The starting design is an antibody Fv directed at a putative beta-lactamase-inhibitor-like, PepSY-like domain-containing protein from Verrucomicrobiota. All structures and binding effects described here are predictions, and none is an experimental finding.

Target sequence: MAKNISKIMALIFAAGLPFGGLSADEITTDVNRLPRPALEFASKVFPNAKIVGIEIDTSLTKPVEYDVALSDGSKIDFDAGGAWTDVESKYTGVPASILPAAIASYVDSNYKGRKIKSVSKELYGWEVELIDGLELKFDAAGKFVGVDR

Starting design: VH: DVQLQESGPSLVKPSQTLSLTCSVTGDSSKSNFWSWIRKFPGNRLEYMGYVLRNGNIYYNPSLKSRISITRDTSKNQYYLDLNSVTTEDTATYYCANSDTGYWGQGTLVTVSA VL: DIVLTQSPATLSVTPGNSVSLSCRASQSVDAYLHWYQQKSHESPRLLIKYATTLQSGIPSRFRGRGRGTRFRLSINSVETEDFGMYFCQQGSSSSETFGGGTKLEIK

Structure prediction before any mutation:
């Protein structure tokens, strides 16, 4: 299931302070705070959209995570090393080029002309959500396993 | 392939601004990172900053109060301004495409009274 | 900043012999470690990206290995065209840094 990263744009403009607990969220616009692989990915995949906000999620129990907001409304989640885990782009669309070739081919063959709204990658497989809400599931090898209705 | 060429003055006086231009030719359609790098006497290399294709800019924190990187995408040119130079800014200055690892030929800039 | 320490500072070798150059990072850079060559009167040239990926046009006698904090560049059967400076560079953090370099020279 695609990870919901919808809150970062509102947080950047409404509040900048983390709340207490075992996790702390920091919001910044300073791109120096991102790993370089995250900067590369965001700019390569969305060359017409600047990074406009970064939520840094720190936890005593988990590695840091980065939730990145772009000027076109796109959102990208990165792990601590700067590898992406989730991409959402409901206006521009997620480029199929970030998908494994088998998944990109499947979507092109079976859902030609439909924009990809979001992509989530997990150790267990891939979830691809089309703009109309249809969610396609693939296993870790990129083989189609079904739709989620 | 891309080709890069630095241009600008070879001699700058202390307290002045060093201004360099990077002109890019060839196929830059897939290029994502444009960097300014300098090599000091003694072979020490320093990243000064870079501009991404999407317009975000990174500045080395040690230079952040003095450095400006800008671009003109219609001319395919990237610019470096370094303010308030001292003799310690004497170096060979390169522009580079970090995606491909292609560097310009470099330009020696001497800061001297 | 992540400090990259290259050793040795100078390495003298007879052509035909093999060498290994070291780069050590002050903290993990995962696989985001790249190798450059700079010959006299030339611009730096990217040899190896992501610790192990040989770049197009680079001879197969060059090999990169390592992950985390310890990296090596090997040159099997050094040729006369290989003499010059070698730099490692980390691309893990936004504050990218270079090593101090290793000079490869004829023995």
């Amino acid at each position: 299931m695609a990870k919901n990263i919808s809150k970062i744009m509102a947080l950047i403009f409404a509040a900048g302070l983390p709340f207490g607990g075992l996790s702390a969220d920091e919001i910044t616009t300073d791109v120096n705070r991102l790993p370089r692989p995250a900067l590369e990915f965001a700019s390569k995949v969305f060359p017409n959209a600047k990074i406009v906000g970064i939520e840094i999620d720190t936890s005593l129990t988990k590695p840091v995570e980065y939730d990145v907001a772009l000027s076109d409304g796109s959102k990208i989640d990165f792990d601590a090393g700067g590898a992406w885990t989730d991409v959402e782009s409901k206006y521009t669309g997620v480029p199929a080029s970030i998908l494994p070739a088998a998944i990109a081919s499947y979507v092109d063959s079976n859902y030609k002309g439909r924009k990809i709204k979001s992509v989530s990658k997990e150790l267990y497989g891939w979830e691809v959500e089309l703009i109309d809400g249809l969610e396609l599931k693939f296993d870790a090898a990129g083989k189609f396993v079904g739709v989620d209705r | 392939d891309v080709q890069l060429q630095e241009s600008g003055p070879s001699l700058v006086k202390p307290s002045q601004t060093l201004s360099l231009t990077c002109s890019v030719t060839g196929d830059s359609s897939k290029s994502n990172f444009w960097s300014w790098i300098r090599k000091f006497p003694g072979n020490r290399l320093e990243y000064m900053g870079y501009v991404l294709r999407n317009g975000n800019i990174y500045y080395n924190p040690s230079l952040k109060s003095r450095i400006s990187i800008t671009r003109d995408t219609s001319k395919n040119q990237y610019y470096l301004d370094l303010n308030s130079v001292t003799t310690e800014d004497t170096a060979t200055y390169y522009c580079a495409n970090s995606d491909t690892g292609y560097w310009g030929q470099g330009t020696l800039v001497t800061v001297s009274a | 900043d992540i400090v990259l320490t290259q050793s040795p500072a100078t390495l003298s070798v007879t052509p035909g012999n093999s060498v290994s150059l070291s780069c050590r990072a002050s903290q993990s850079v995962d696989a985001y470690l790249h190798w450059y060559q700079q010959k006299s009167h030339e611009s730096p040239r990217l040899l190896i990206k992501y610790a192990t990926t040989l770049q197009s046009g680079i001879p197969s006698r060059f090999r990169g290995r390592g992950r985390g904090t310890r990296f090596r560049l090997s040159i099997n059967s050094v040729e006369t065209e290989d003499f010059g400076m070698y730099f490692c560079q980390q691309g893990s953090s936004s504050s990218e840094t270079f090593g101090g370099g290793t000079k490869l020279e004829i023995k």

Numbering is sequential along each chain and follows no antibody scheme. Binder residues are marked VH or VL, and unmarked residues belong to the target.

The Fv sits across a helical stretch from R36 to K44 and its flanking residues. VH N32 hydrogen-bonds to S43 and the E40 backbone, VH F33 lies against R36 and E40, and CDR-H2 reaches from L39 and S43 to the loop from P47 to I51. Toward the helix's other end, VL Y32 rests on P37, while CDR-L3 holds R36 through backbone hydrogen bonding and a salt bridge. Each variant is compared with the incumbent, the best design so far.

## Variant 1: VH R53→W

With VH R53→W, the design ranks far lower. The CDR-H2 arginine rests against P47 and hydrogen-bonds to S43 through its backbone. The tryptophan variant cannot be placed reliably, so its contacts are unknown. A large, rigid ring may fit poorly where the binder backbone comes so close to the helix.

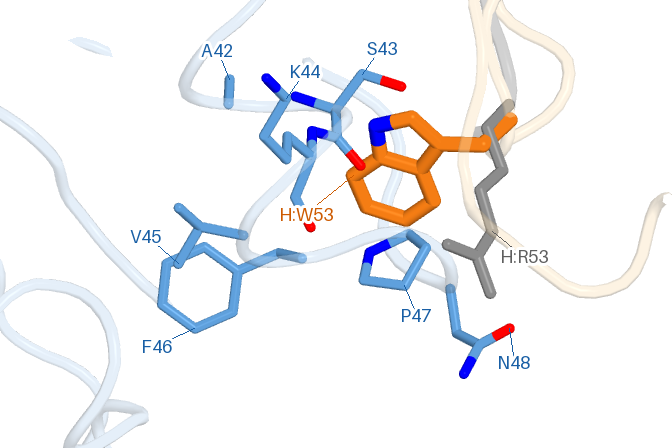
VH R53→W, laid onto the earlier design's pose near S43 and P47, with the old side chain gray, the new one orange and target residues blue. These views use one predicted model apiece and draw its polar contacts as dashes; the text goes by what most predictions agree on, which may be fewer bonds.

## Variant 2: VL S92→L

VL S92→L leaves computed binding about the same. This CDR-L3 position makes a backbone-to-backbone hydrogen bond with R36 whichever side chain it carries. Leucine adds contact with P37 and G81, but the extra nonpolar surface brings no evident gain, and serine stays.

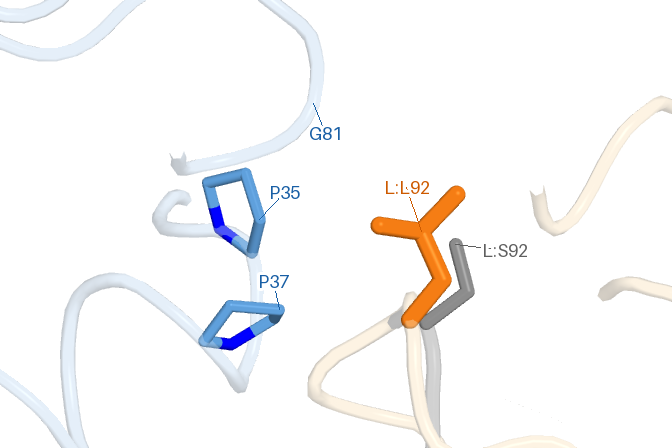
VL S92→L beside P35, P37 and G81.

## Variant 3: VL S94→A

VL S94→A is predicted to boost binding, and the variant becomes the incumbent. The CDR-L3 serine lies against target N32 and hydrogen-bonds to the L34 backbone; alanine keeps only the N32 contact. A hydroxyl must shed water to enter an interface, so one possible reading is that its hydrogen bond does not repay that cost.

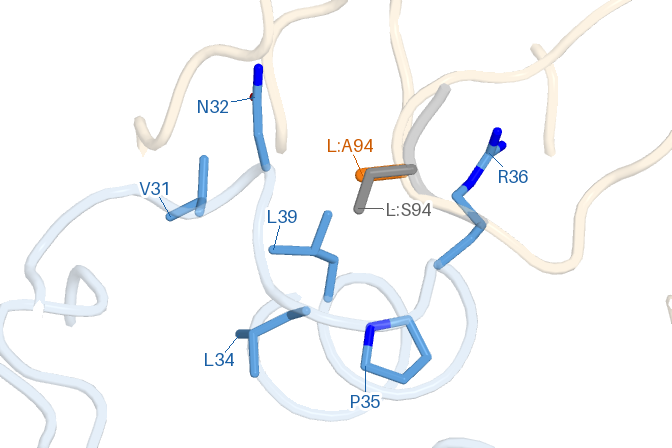
VL S94→A with target N32, L34 and R36.

## Variant 4: VL S93→Y

The modelled interaction gets much weaker with VL S93→Y. Serine and tyrosine both only graze R36, so the contacts do not explain the loss. The ring might disturb the shape of CDR-L3, whose neighboring residues engage the target.

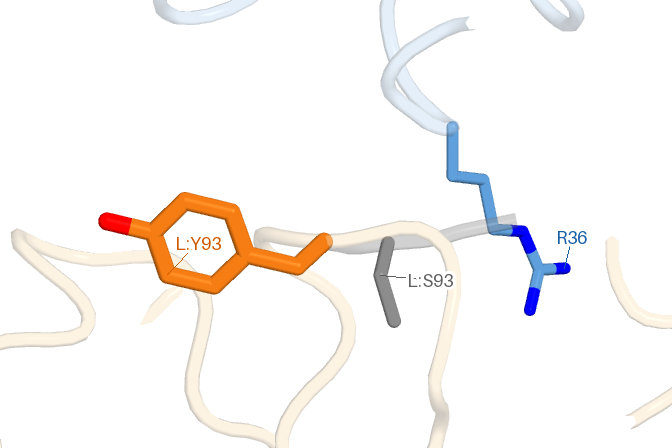
VL S93→Y near R36.

## Variant 5: VH N56→S

Computed binding goes down sharply with VH N56→S. In CDR-H2, asparagine lies along K50 and I51 and hydrogen-bonds to the I51 backbone. Serine loses that bond and merely brushes V31, L39 and I51. Although still polar, it is probably too short to replace the amide.

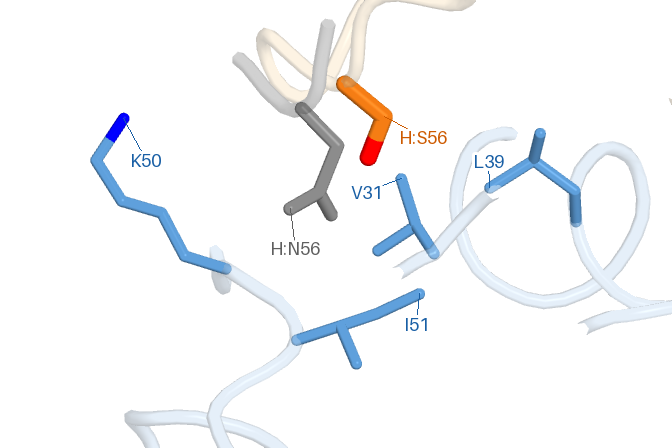
VH N56→S with V31, L39, K50 and I51.

## Variant 6: VH Y58→V

The variant carrying VH Y58→V ranks far higher and becomes the incumbent, retaining VL A94. The CDR-H2 tyrosine presses against target N32, whereas valine only skims V31, N32 and L39. Since direct contact shrinks, the gain may come from relieving crowding near target N32, though the contacts alone cannot establish this.

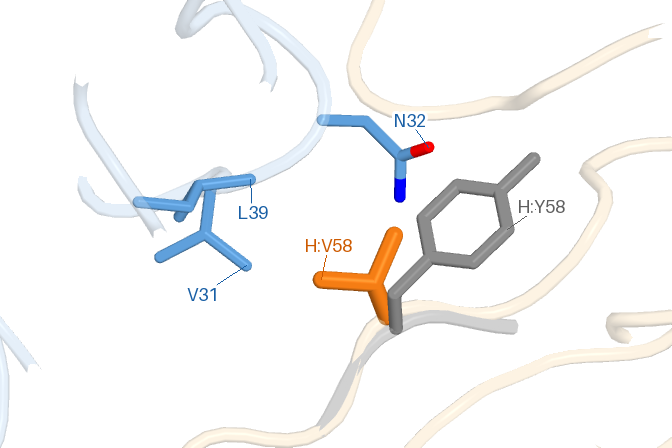
VH Y58→V near target V31, N32 and L39.

## Variant 7: VL S92→L

Repeated on the updated incumbent, VL S92→L again ranks about level. The backbone bond to R36 persists, and leucine adds contact with P37, this time without G81. The agreement across backgrounds suggests that the main chain does the useful work here. Serine is kept.

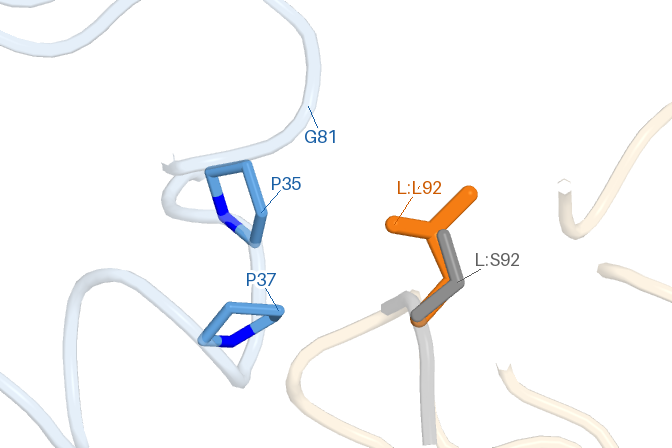
VL S92→L with P35, P37 and G81.

## Variant 8: VL G91→S

The modelled interaction is essentially unchanged by VL G91→S. Glycine in this CDR-L3 position has only glancing contact with R36 and P37, while serine settles against R36. That arginine is already well engaged, which may be why further contact adds little.

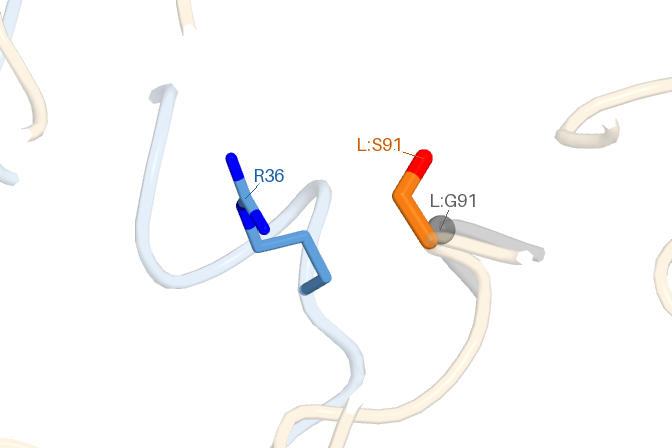
VL G91→S beside R36.

## Variant 9: VL G91→Y

VL G91→Y has little predicted effect on binding. Like serine, tyrosine turns glycine's faint touch on R36 into fuller contact. The position appears to accommodate very different sizes without rewarding them, and the incumbent keeps glycine.

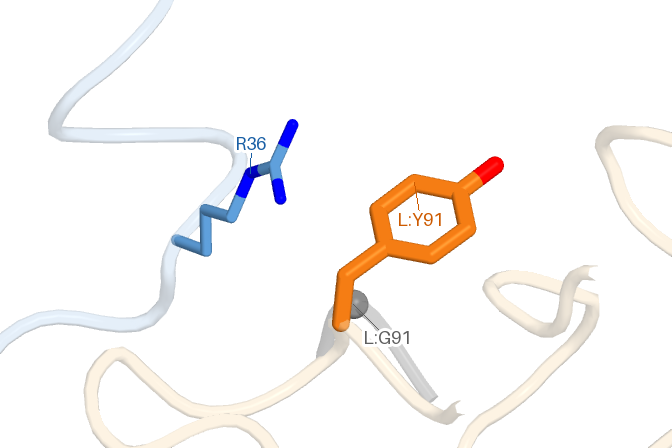
VL G91→Y beside R36.

## Variant 10: VL A94→V

VL A94→V is predicted to diminish binding. Valine keeps alanine's contact with target N32 and also reaches R36 and L39, while VH Y50 comes against L39. The added contact may amount to crowding by the branched side chain. Alanine outranks both serine and valine, suggesting a site suited to something small and nonpolar.

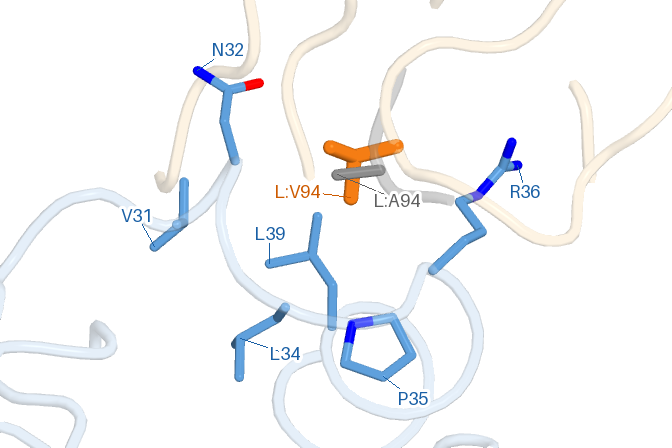
VL A94→V with target N32, R36 and L39.

## Variant 11: VH N54→Y

With VH N54→Y, computed binding goes down steeply. The CDR-H2 asparagine nestles against S43, P47 and A49, hydrogen-bonding to the A49 backbone and, through its own backbone, to S43. Tyrosine gives up those bonds, lying instead against P47, N48 and K50 and hydrogen-bonding to N48.

The effects spread. VH N32 loses its hydrogen bonds to E40 and S43 and its contact with K44. Meanwhile VH F33 meets L39, VH N56 meets V31, and VL Y50 hydrogen-bonds to E40. The ring seems to shift the Fv, trading a well-matched polar network for contacts that do not compensate.

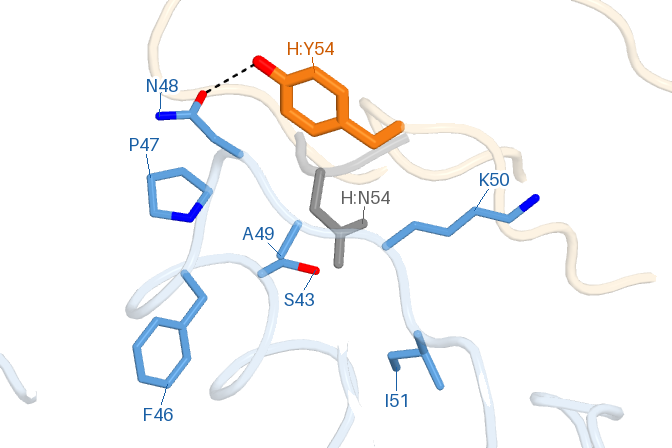
VH N54→Y with S43, P47, N48, A49 and K50.

## Variant 12: VH R53→Q

VH R53→Q ranks about even with the incumbent, so arginine stays. Glutamine preserves both the backbone bond to S43 and the contact with P47. The positive charge therefore looks dispensable when another flexible side chain takes its place.

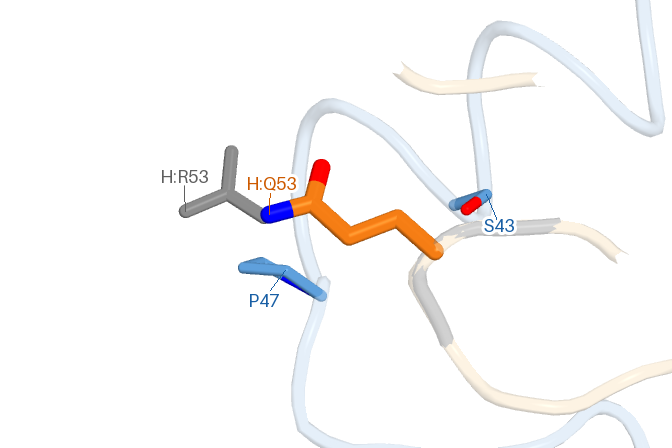
VH R53→Q beside S43 and P47.

## Variant 13: VL E96→D

Computed binding holds steady with VL E96→D. The shorter acid keeps the CDR-L3 salt bridge to R36 but loses glutamate's packing against it. Elsewhere, VH N32 gains a hydrogen bond to the K44 backbone, and VH D99 in CDR-H3 no longer sits close to the similarly charged E40. These changes may offset one another, or the salt bridge may be what chiefly matters. Glutamate is retained.

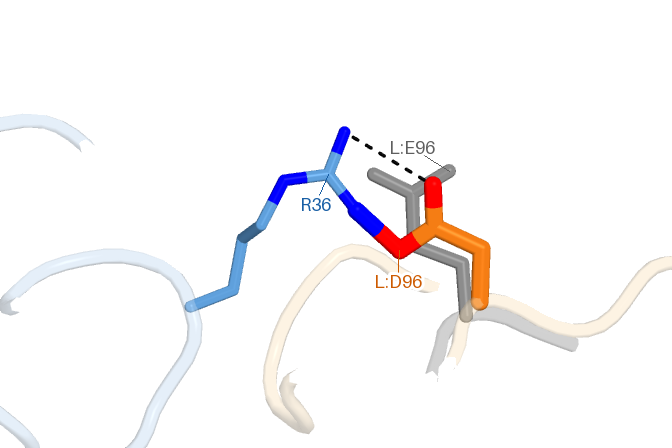
VL E96→D with R36.

## Variant 14: VH L52→E

VH L52→E makes the modelled interaction far weaker. The CDR-H2 leucine covers L39 and S43 on the helix, and the glutamate variant yields no dependable placement for comparison. A likely cause is the cost of burying a charge against nonpolar L39, perhaps compounded by nearby E40.

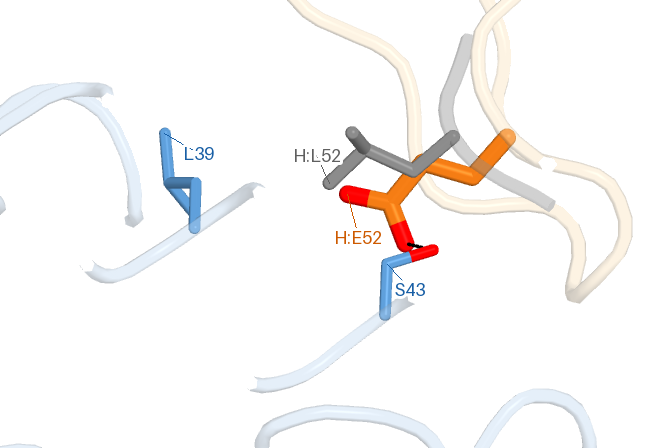
VH L52→E near L39 and S43.

## Variant 15: VH R53→F

The design ranks lower with VH R53→F. Phenylalanine still meets P47, but the backbone hydrogen bond to S43 disappears, as does that from neighboring VH N54. With glutamine tolerated and tryptophan strongly disfavored, this suggests that aromatic bulk here displaces the CDR-H2 backbone from S43.

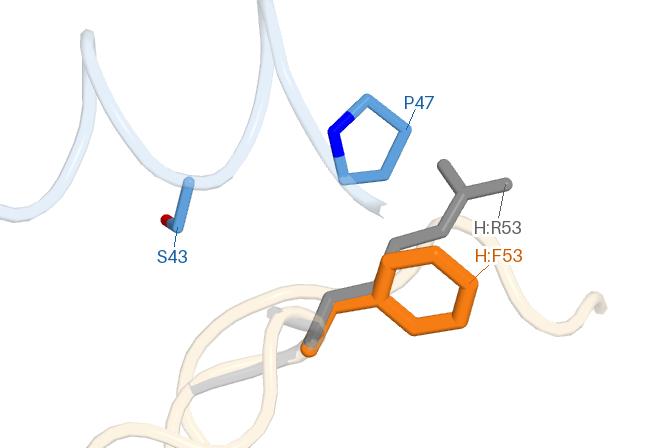
VH R53→F beside S43 and P47.

## What this target wants

The best design is variant 6, which carries the substitutions VL S94→A and VH Y58→V. It ranks far higher than the starting design, and its interface is predicted with confidence.

Final design: VH: DVQLQESGPSLVKPSQTLSLTCSVTGDSSKSNFWSWIRKFPGNRLEYMGYVLRNGNIVYNPSLKSRISITRDTSKNQYYLDLNSVTTEDTATYYCANSDTGYWGQGTLVTVSA VL: DIVLTQSPATLSVTPGNSVSLSCRASQSVDAYLHWYQQKSHESPRLLIKYATTLQSGIPSRFRGRGRGTRFRLSINSVETEDFGMYFCQQGSSASETFGGGTKLEIK

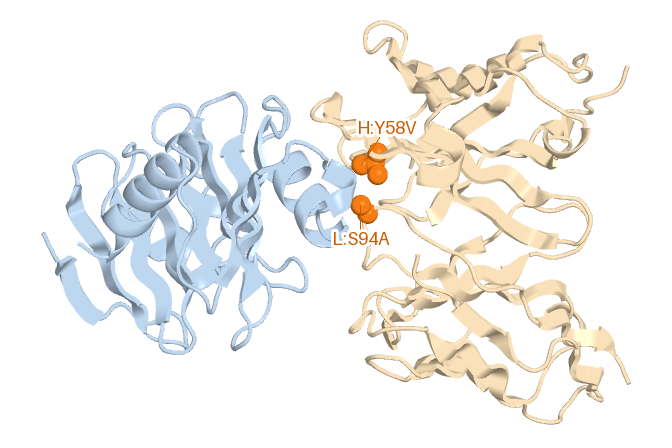
The whole final complex, with the target pale blue, the binder pale orange and side chains that differ from the start as orange spheres.

The predictions favor a CDR-H2 fitted closely to the helix and the following loop. That means nonpolar leucine at VH 52 against L39, flexible arginine or glutamine at VH 53, and asparagines at VH 54 and VH 56 to bond with the backbones of A49 and I51. At R36, either acid at VL 96 supplies the salt bridge, and VL 92 contributes its backbone. VH N32, VH F33 and VL Y32 also carry the modelled interface, but their preferences are untested, as is replacing VH D99 near E40.

Near target N32, the predictions favor compact nonpolar side chains: alanine at VL 94 and valine at VH 58. They disfavor aromatics at VH 53, tyrosine at VH 54 or VL 93, glutamate at VH 52, serine at VH 56 and valine at VL 94. Enlarging VL 91 or VL 92 adds contact without improving computed binding, so fit appears to matter more on this surface than the amount of contact.